User: What surface does this minibinder cover on its target, an acyl-CoA thioester hydrolase from the Terrabacteria group?

Target: MFETIIHPRVSETDAVGHINNTVVPVWFEAGRRDFFAIFGPPEDFSQWRMIVAGFTVNFEHELTYPAPVTVRTWVERVGNSSLTLHEELHQHGTRCATGRTTYVNVNPATKRSEPLSDAVRLELARHQFDGDHAQHESTAHP

Starting binder: MRFRLEVRVRYRDKADPSVILTAVAVAEYPETVSYTDVFIALLNQLSGISDRDVTLEARNTRID

Computed backbone of the complex, before any changes:
């Protein structure tokens, strides 16, 4: 699991003190910093592989200024050339938003999707969502 | 690479919060422009529609 602390800015609020929903993509992106580093040097954008294919968020509670917001990011699913992140925003110990982001691994030279490497798969597994719902095989009674 | 980003916001009607409405914004952009910048720009086009969003969805499709 990756964890990032965000300190809201007054400019990120609406007229009644609620956080503008336009900052939510930025805050989730901040929570992906260490996840992005798995795929290569973060400062070298010419080698960037992670392309967003989809993003959803369900808003559960209002986020406010000035209390800190904790962004929590897990790997939910790893496909052949894609992956899905499970993402949460927490404030005052309450989960305020739940998000899901789908990335495709695109080779920066060929511009084509390609399989995730075994090394990357091992690193991603360290951050799997702890709500493991793996089905247990049905066993016949002796 | 070129992309089409579609952003959908489902929100409660200000006059009747039991009613859920959908607003949509779309842009095409080249890979040299940040996805997040385009996403925020589309959200700004949709801002002020609702006091409270229920869901926010983005679909980013390669078009070349």
């Amino acid at each position: 699991m990756f964890e990032t602390i965000i300190h809201p800015r007054v400019s990120e609020t609406d007229a009644v003190g609620h956080i503008n929903n336009t900052v939510v993509p930025v805050w989730f992106e901040a929570g992906r910093r260490d996840f992005f580093a798995i795929f290569g040097p973060p400062e070298d954008f010419s080698q960037w592989r992670m392309i967003v294919a989809g993003f959803t968020v369900n808003f559960e509670h209002e986020l406010t200024y000035p209390a800190p917001v904790t962004v929590r990011t897990w790997v939910e699913r790893v496909g052949n050339s894609s992956l899905t992140l499970h993402e949460e925003l927490h404030q005052h110990g309450t989960r305020c938003a739940t998000g899901r982001t789908t990335y495709v691994n695109v080779n920066p030279a060929t511009k084509r999707s390609e399989p995730l490497s075994d090394a990357v798969r091992l690193e991603l597994a360290r951050h799997q969502f702890d709500g493991d719902h793996a089905q247990h095989e049905s066993t016949a009674h002796p | 690479m070129r992309f089409r980003l579609e952003v959908r916001v489902r929100y409660r009607d200000k006059a009747d919060p039991s009613v859920i409405l959908t607003a949509v914004a779309v842009a095409e952009y080249p890979e040299t422009v940040s996805y997040t910048d385009v996403f925020i720009a589309l959200l700004n086009q949709l801002s002020g529609i609702s006091d409270r969003d229920v869901t926010l969805e983005a679909r980013n499709t390669r078009i070349d």

Expert: It covers an exposed strand, target I51 to F59, and the neighbouring helix, target N21 to E29. The binder's third strand pairs with that strand, while its helix lies against both elements. All structures and outcomes here are computed, with no experimental check.

User: The starting binder is the current lead. Its E57, on the third strand, rests against target T56. Could E57Q give it a tighter hold?

Expert: No, a looser hold is predicted. Glutamine still touches target T56, so the contacts don't explain the drop, though the lost charge may matter.

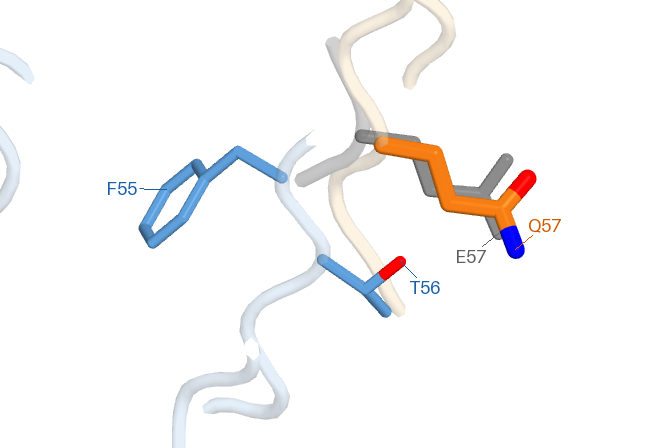
Binder edit E57Q beside target F55 and T56, with the old side chain gray, the new one orange and target residues blue. Only one of the repeated predictions is pictured each time, with dashes for its possible hydrogen bonds; the text counts only contacts that most of the models share.

User: Next door, binder L56 touches target V57 and F59 and shares a backbone hydrogen bond with V57. Predict the consequence of L56P for engagement.

Expert: Much weaker engagement is expected, and the binder cannot be placed reliably. Proline has no amide hydrogen and restricts the backbone, so it probably disrupts the strand pairing.

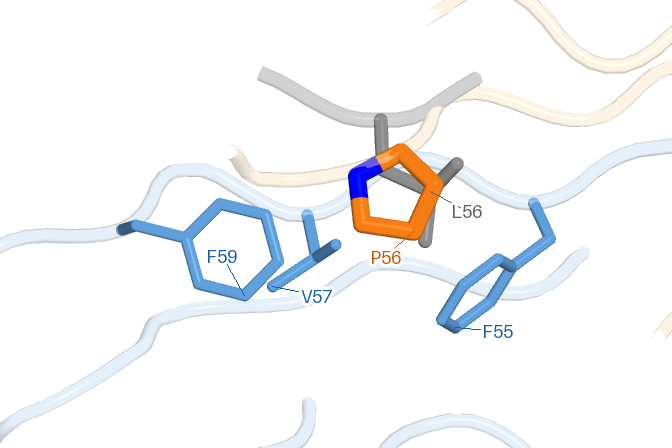
Binder edit L56P, laid onto the earlier design's pose, near target F55, V57 and F59.

User: Further along, binder N60 touches target A53 and hydrogen-bonds to the backbones of target V52 and A53. True or false: N60R would cost some binding.

Expert: True, predicted binding falls. Arginine keeps both bonds, but packing against target A53, I51, V57 and V106 is lost. The longer side chain may shift how the binder sits.

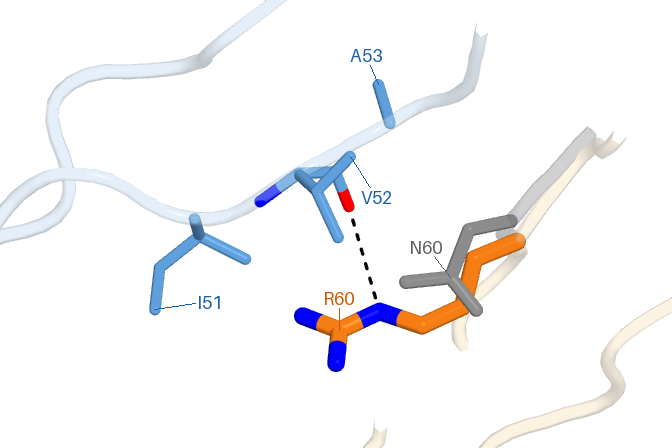
Binder edit N60R with target I51, V52 and A53.

User: On the binder's first strand, F3 leans on target I51. What's the likely effect of F3Y?

Expert: A loss in predicted binding. Tyrosine still meets target I51, so the contacts offer no clear cause. Its hydroxyl may be poorly accommodated beside this nonpolar residue.

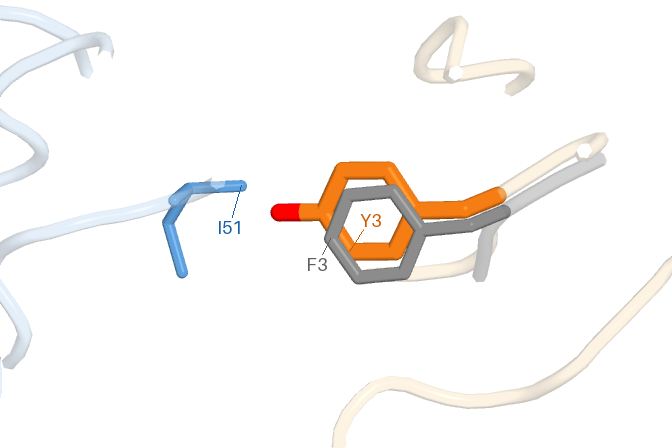
Binder edit F3Y next to target I51.

User: On the binder's third strand, N60 bonds to target V52 and A53, while R62 touches target K111 and bonds to its backbone. Could N60I with R62W tighten the hold?

Expert: No, the modelled hold is far looser. Isoleucine contacts target V52, A53 and F55, while tryptophan meets target I51 and bonds to the V52 backbone. However, the bond to target K111 goes, and binder M1 and F3 lose their contacts. The new packing may displace the old, though neither edit can be blamed alone.

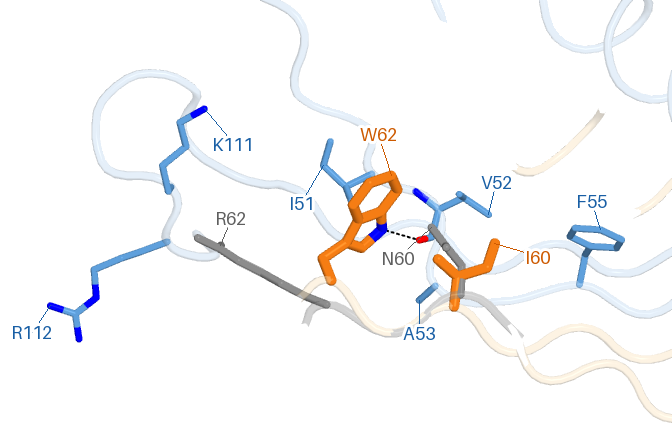
Binder edits N60I and R62W among target I51, V52, A53, F55 and K111.

User: Binder F3 touches target I51, and L43, on the binder's helix, touches target T22 and P25. Predict the consequence of F3H with L43I.

Expert: Engagement is predicted to be far weaker. The binder adopts a different pose, where neither new residue keeps a steady contact. A more polar ring and a helix residue branched near the backbone may together undermine two nonpolar supports.

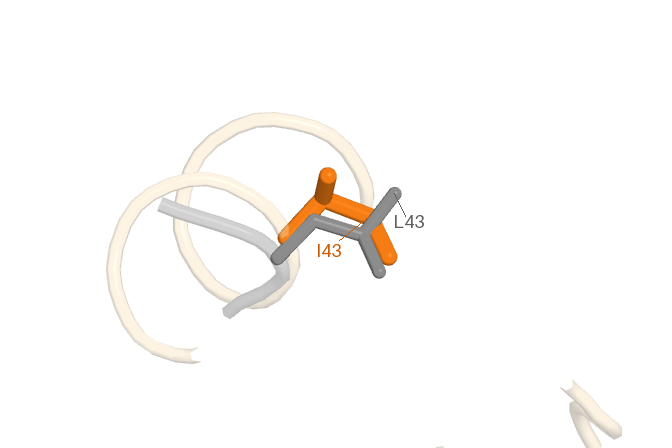
Binder edit L43I, with the old binder laid onto the new pose and no target residue close enough to draw.

User: Binder Y35, in the helix, rests on target V52, and binder R52, in a loop, forms a salt bridge with target E62. True or false: Y35I with R52Y would cost binding.

Expert: True, binding is lost in the prediction. Isoleucine still reaches target V52, but the new tyrosine finds no lasting partner. The missing salt bridge is a plausible cause, though the smaller helix residue could contribute.

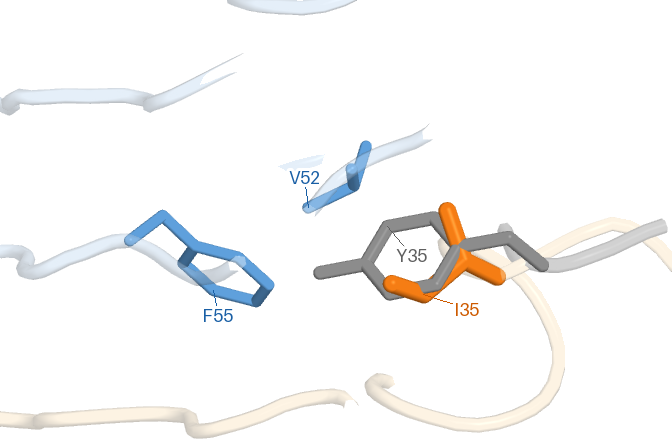
Binder edit Y35I near target V52 and F55.

User: In that same loop, binder D53 hydrogen-bonds to target N21 and lies against both N21 and F59. What's the likely effect of D53L?

Expert: A predicted gain in binding, making this variant the current lead. Leucine gives up the hydrogen bond but touches both residues, and binder S50 gains a backbone hydrogen bond to target N21. A nonpolar side chain probably suits the ring of target F59 better than a charged one.

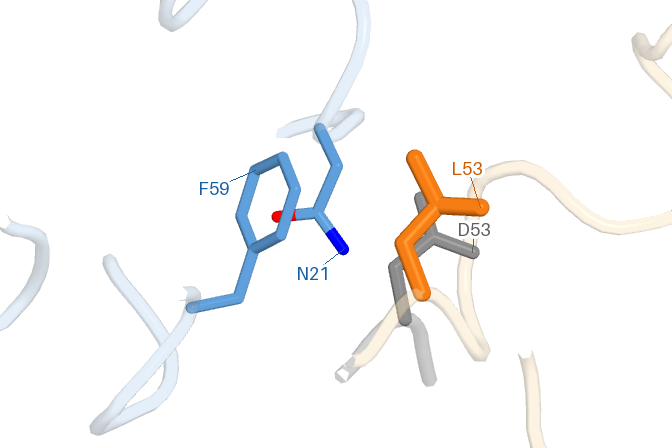
Binder edit D53L with target N21 and F59.

User: Binder L46, in the helix, and S47, in the following loop, have no steady target contacts, while L56 now touches target F55 and F59. Could L46F, S47R and L56I tighten the hold?

Expert: Yes, a tighter hold is predicted, and all three edits carry forward. Phenylalanine makes no steady contact, and arginine only grazes target N20. Isoleucine keeps the backbone bond and sits against target V57 and F59. Its branched shape favors strands, which may help, but its share of the gain is unknown.

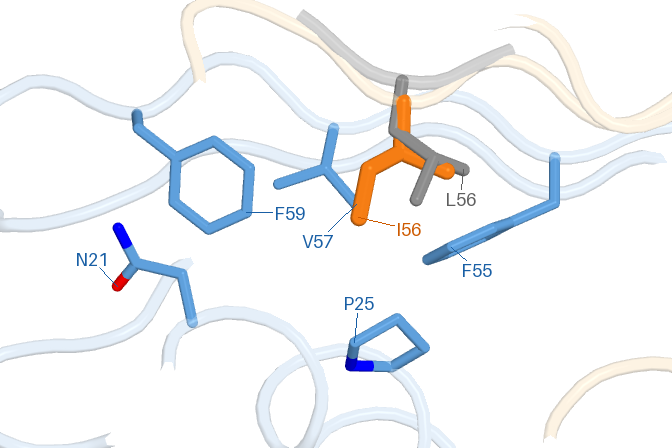
Binder edit L56I among target N21, P25, F55, V57 and F59.

User: On the third strand, binder A58 pairs its backbone with target F55. Predict the consequence of A58E.

Expert: No real change in engagement is expected, so the current lead keeps alanine. Glutamate preserves the pairing and adds packing against target F55, perhaps offset by the cost of putting a charge there.

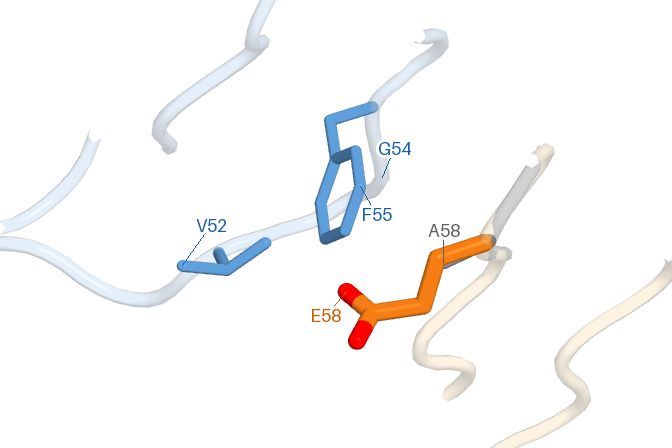
Binder edit A58E near target V52, G54 and F55.

User: Binder loop residue S50 bonds to target N21, I56 touches target V57 and F59, and R62 bonds to the backbone of target K111. True or false: S50L, I56L and R62I would cost binding.

Expert: True, and the computed loss is large. Binder L50 keeps its bond and reaches target T22, L56 touches target F55 and F59, and I62 has no stable contact. Losing the arginine's bond may matter, as may undoing the earlier isoleucine edit, but these effects are not separated.

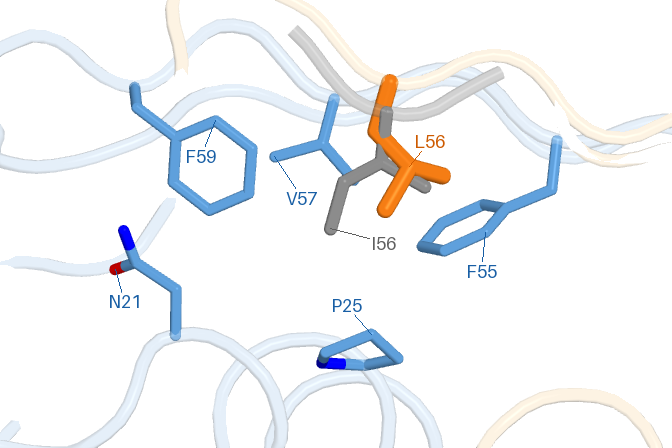
Binder edit I56L with target N21, P25, F55, V57 and F59.

User: Binder L53 touches target F59, E57 touches target T56, and N60 bonds to target V52 and A53. What's the likely effect of L53V, E57H and N60E?

Expert: A large loss in predicted binding. Valine stays on target F59, but histidine only brushes target F55 and T56. Glutamate touches target V52 and makes neither of the asparagine's bonds, suggesting that this end of the strand pairing loosens under the combined edits.

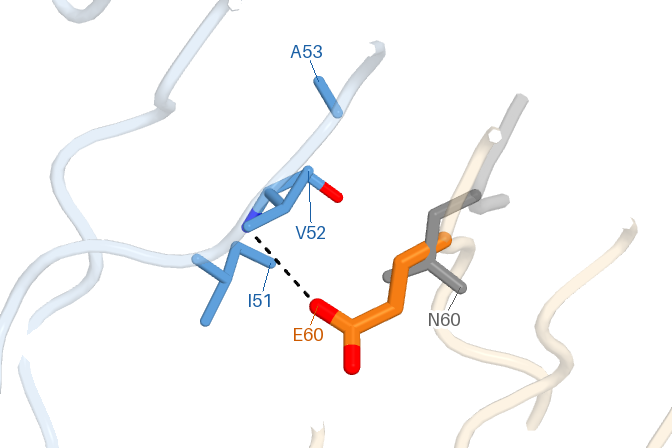
Binder edit N60E beside target I51, V52 and A53.

User: Binder I56 sits against target V57 and F59. Could I56Y give a tighter hold?

Expert: No, the predicted hold is looser. Tyrosine keeps those contacts and the backbone bond, and also reaches N21, T22 and P25 on the target helix. The space between strand and helix may suit a compact nonpolar group better than a large ring with a hydroxyl.

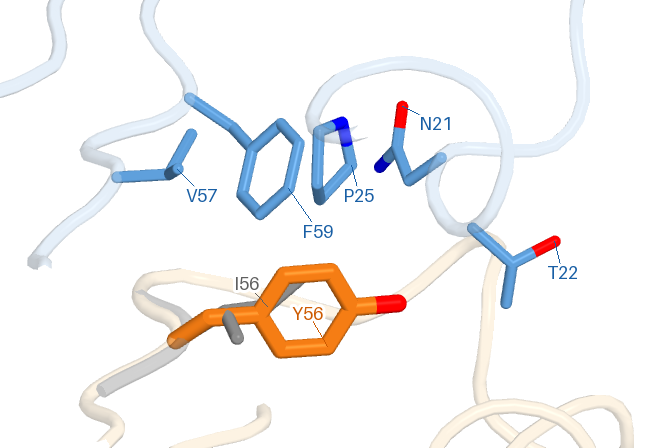
Binder edit I56Y among target N21, T22, P25, V57 and F59.

User: Binder A58 still has just its backbone bond to target F55. Predict the consequence of A58H.

Expert: Weaker engagement is expected. Histidine keeps the bond and adds contact with target V52 and F55, so the contacts don't explain the loss. Since glutamate is tolerated here, the ring's shape may matter more than size alone.

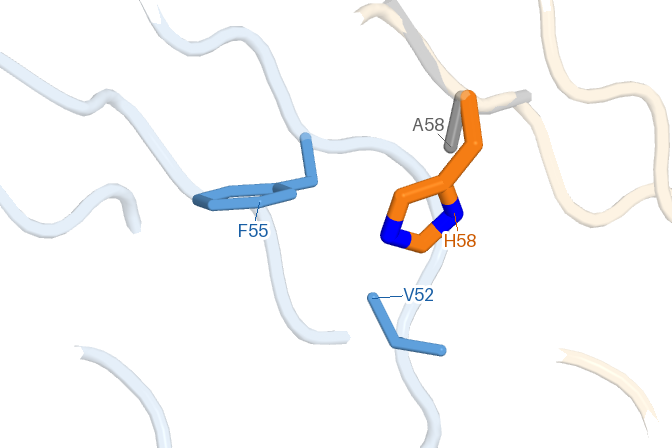
Binder edit A58H with target V52 and F55.

User: On the binder's helix, Y35 touches target V52 and L43 touches target T22, while E57 on the strand meets target T56. True or false: Y35W, L43Y and E57K would cost binding.

Expert: True, modelled binding drops. Tryptophan spans target V52 and F55, and tyrosine touches target N21, T22 and P25, bonding to the N21 backbone. Lysine only skims target F55 and T56. Losing the glutamate may contribute, as E57Q suggests, and the larger rings could also crowd the interface.

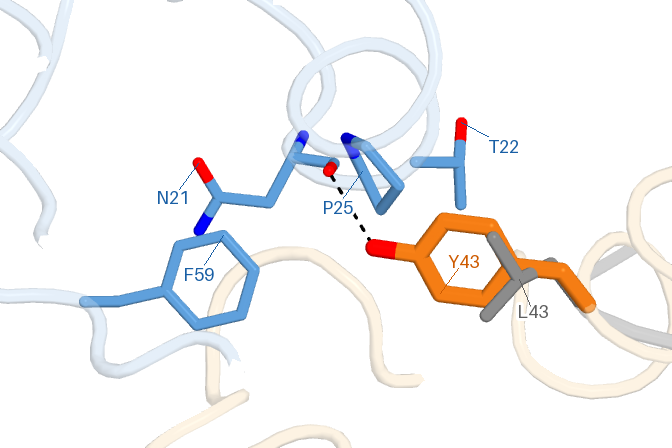
Binder edit L43Y near target N21, T22, P25 and F59.

User: Binder loop residue D51 has no steady target partner, and T55, on the third strand, touches target N58. What's the likely effect of D51Q with T55S?

Expert: A gain in predicted binding, so both edits join the current lead. Glutamine hydrogen-bonds to target D14, while serine keeps the contact with target N58. A neutral amide probably approaches that acidic residue more easily than aspartate does, although neither edit is tested alone.

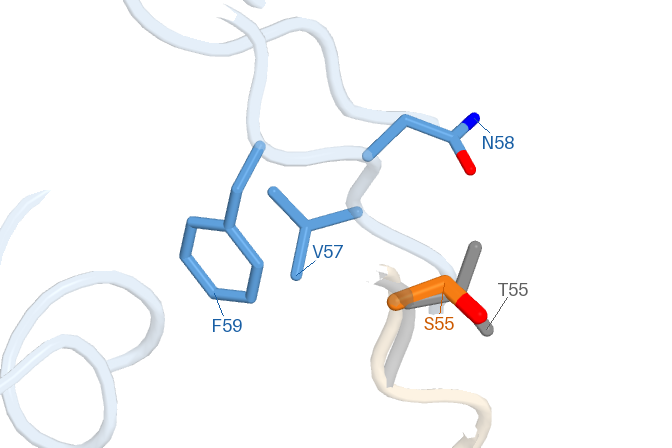
Binder edit T55S beside target V57, N58 and F59.

User: Binder helix residue T36 hydrogen-bonds to target E29. On the third strand, V54 pairs with the backbone of target F59, and S55 touches target N58. Could T36D, V54M and S55E tighten the hold?

Expert: No, a looser hold is computed. Methionine preserves the pairing, and glutamate makes only glancing contact with target V57, N58 and F59. Aspartate puts a negative charge beside target E29 in place of a hydrogen bond, so repulsion is a plausible contributor.

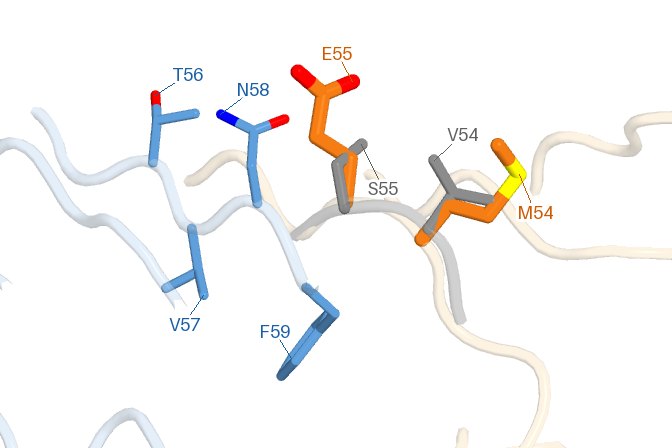
Binder edits V54M and S55E along target T56, V57, N58 and F59.

User: In the binder's helix, F39 lies against target P25 and F55. Predict the consequence of F39L.

Expert: Stronger engagement is predicted, and this variant becomes the current lead. Leucine leaves target P25 but stays on F55, which binder I56 and A58 now also touch. Binder Q51 gains contact with target H18, while packing against target V57 and N58 is lost. The smaller side chain may let its neighbours settle around target F55.

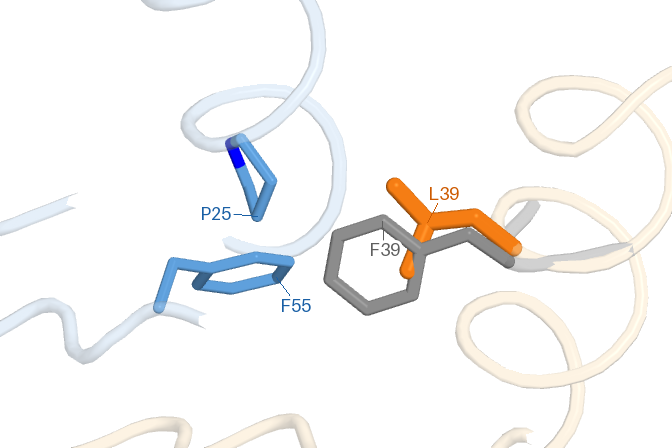
Binder edit F39L with target P25 and F55.

User: Which design is best overall?

Expert: That last variant, whose predicted binding is far better than the start's, with a confidently modelled interface. It carries F39L, L46F, S47R, D51Q, D53L, T55S and L56I.

Final binder: MRFRLEVRVRYRDKADPSVILTAVAVAEYPETVSYTDVLIALLNQFRGISQRLVSIEARNTRID

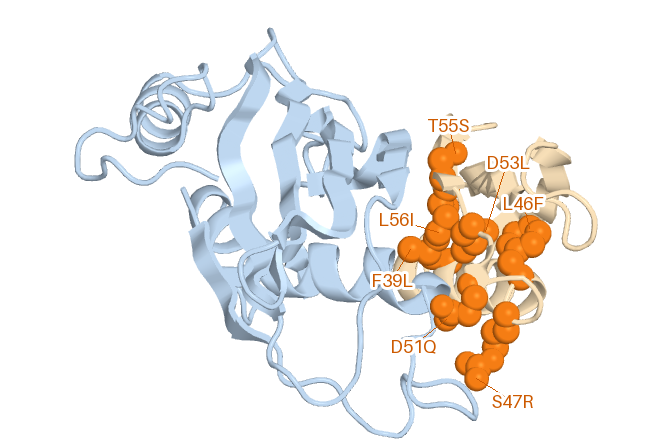
The whole final complex, with the target pale blue, the binder pale orange and side chains that differ from the start as orange spheres.

User: What does this target want from a binder?

Expert: The predictions favor an unbroken strand pairing, with binder V54, I56, A58 and N60 bonded to the backbones of target F59, V57, F55 and A53. Around it they favor moderately sized nonpolar side chains: leucine at binder position 39 against target F55, and leucine at 53 against target F59. Isoleucine at 56 and glutamine at 51 also fit, though each improves the design only alongside other edits.

The best design retains binder F3, Y35, I40 and L43 against target I51, V52, V26 and P25, respectively. It also keeps polar partners: binder T36 for target E29, E57 beside target T56, and E31 and R62 for target K111.

The predictions argue against proline in the pairing strand, tyrosine at binder position 3 or 56, histidine at 58, and replacing N60 or E57. Less directly, they discourage an acid facing target E29 and the removal of binder R52 or R62. Several bulkier variants touch more of the target yet fare worse, so the predictions favor a good fit over extra bulk.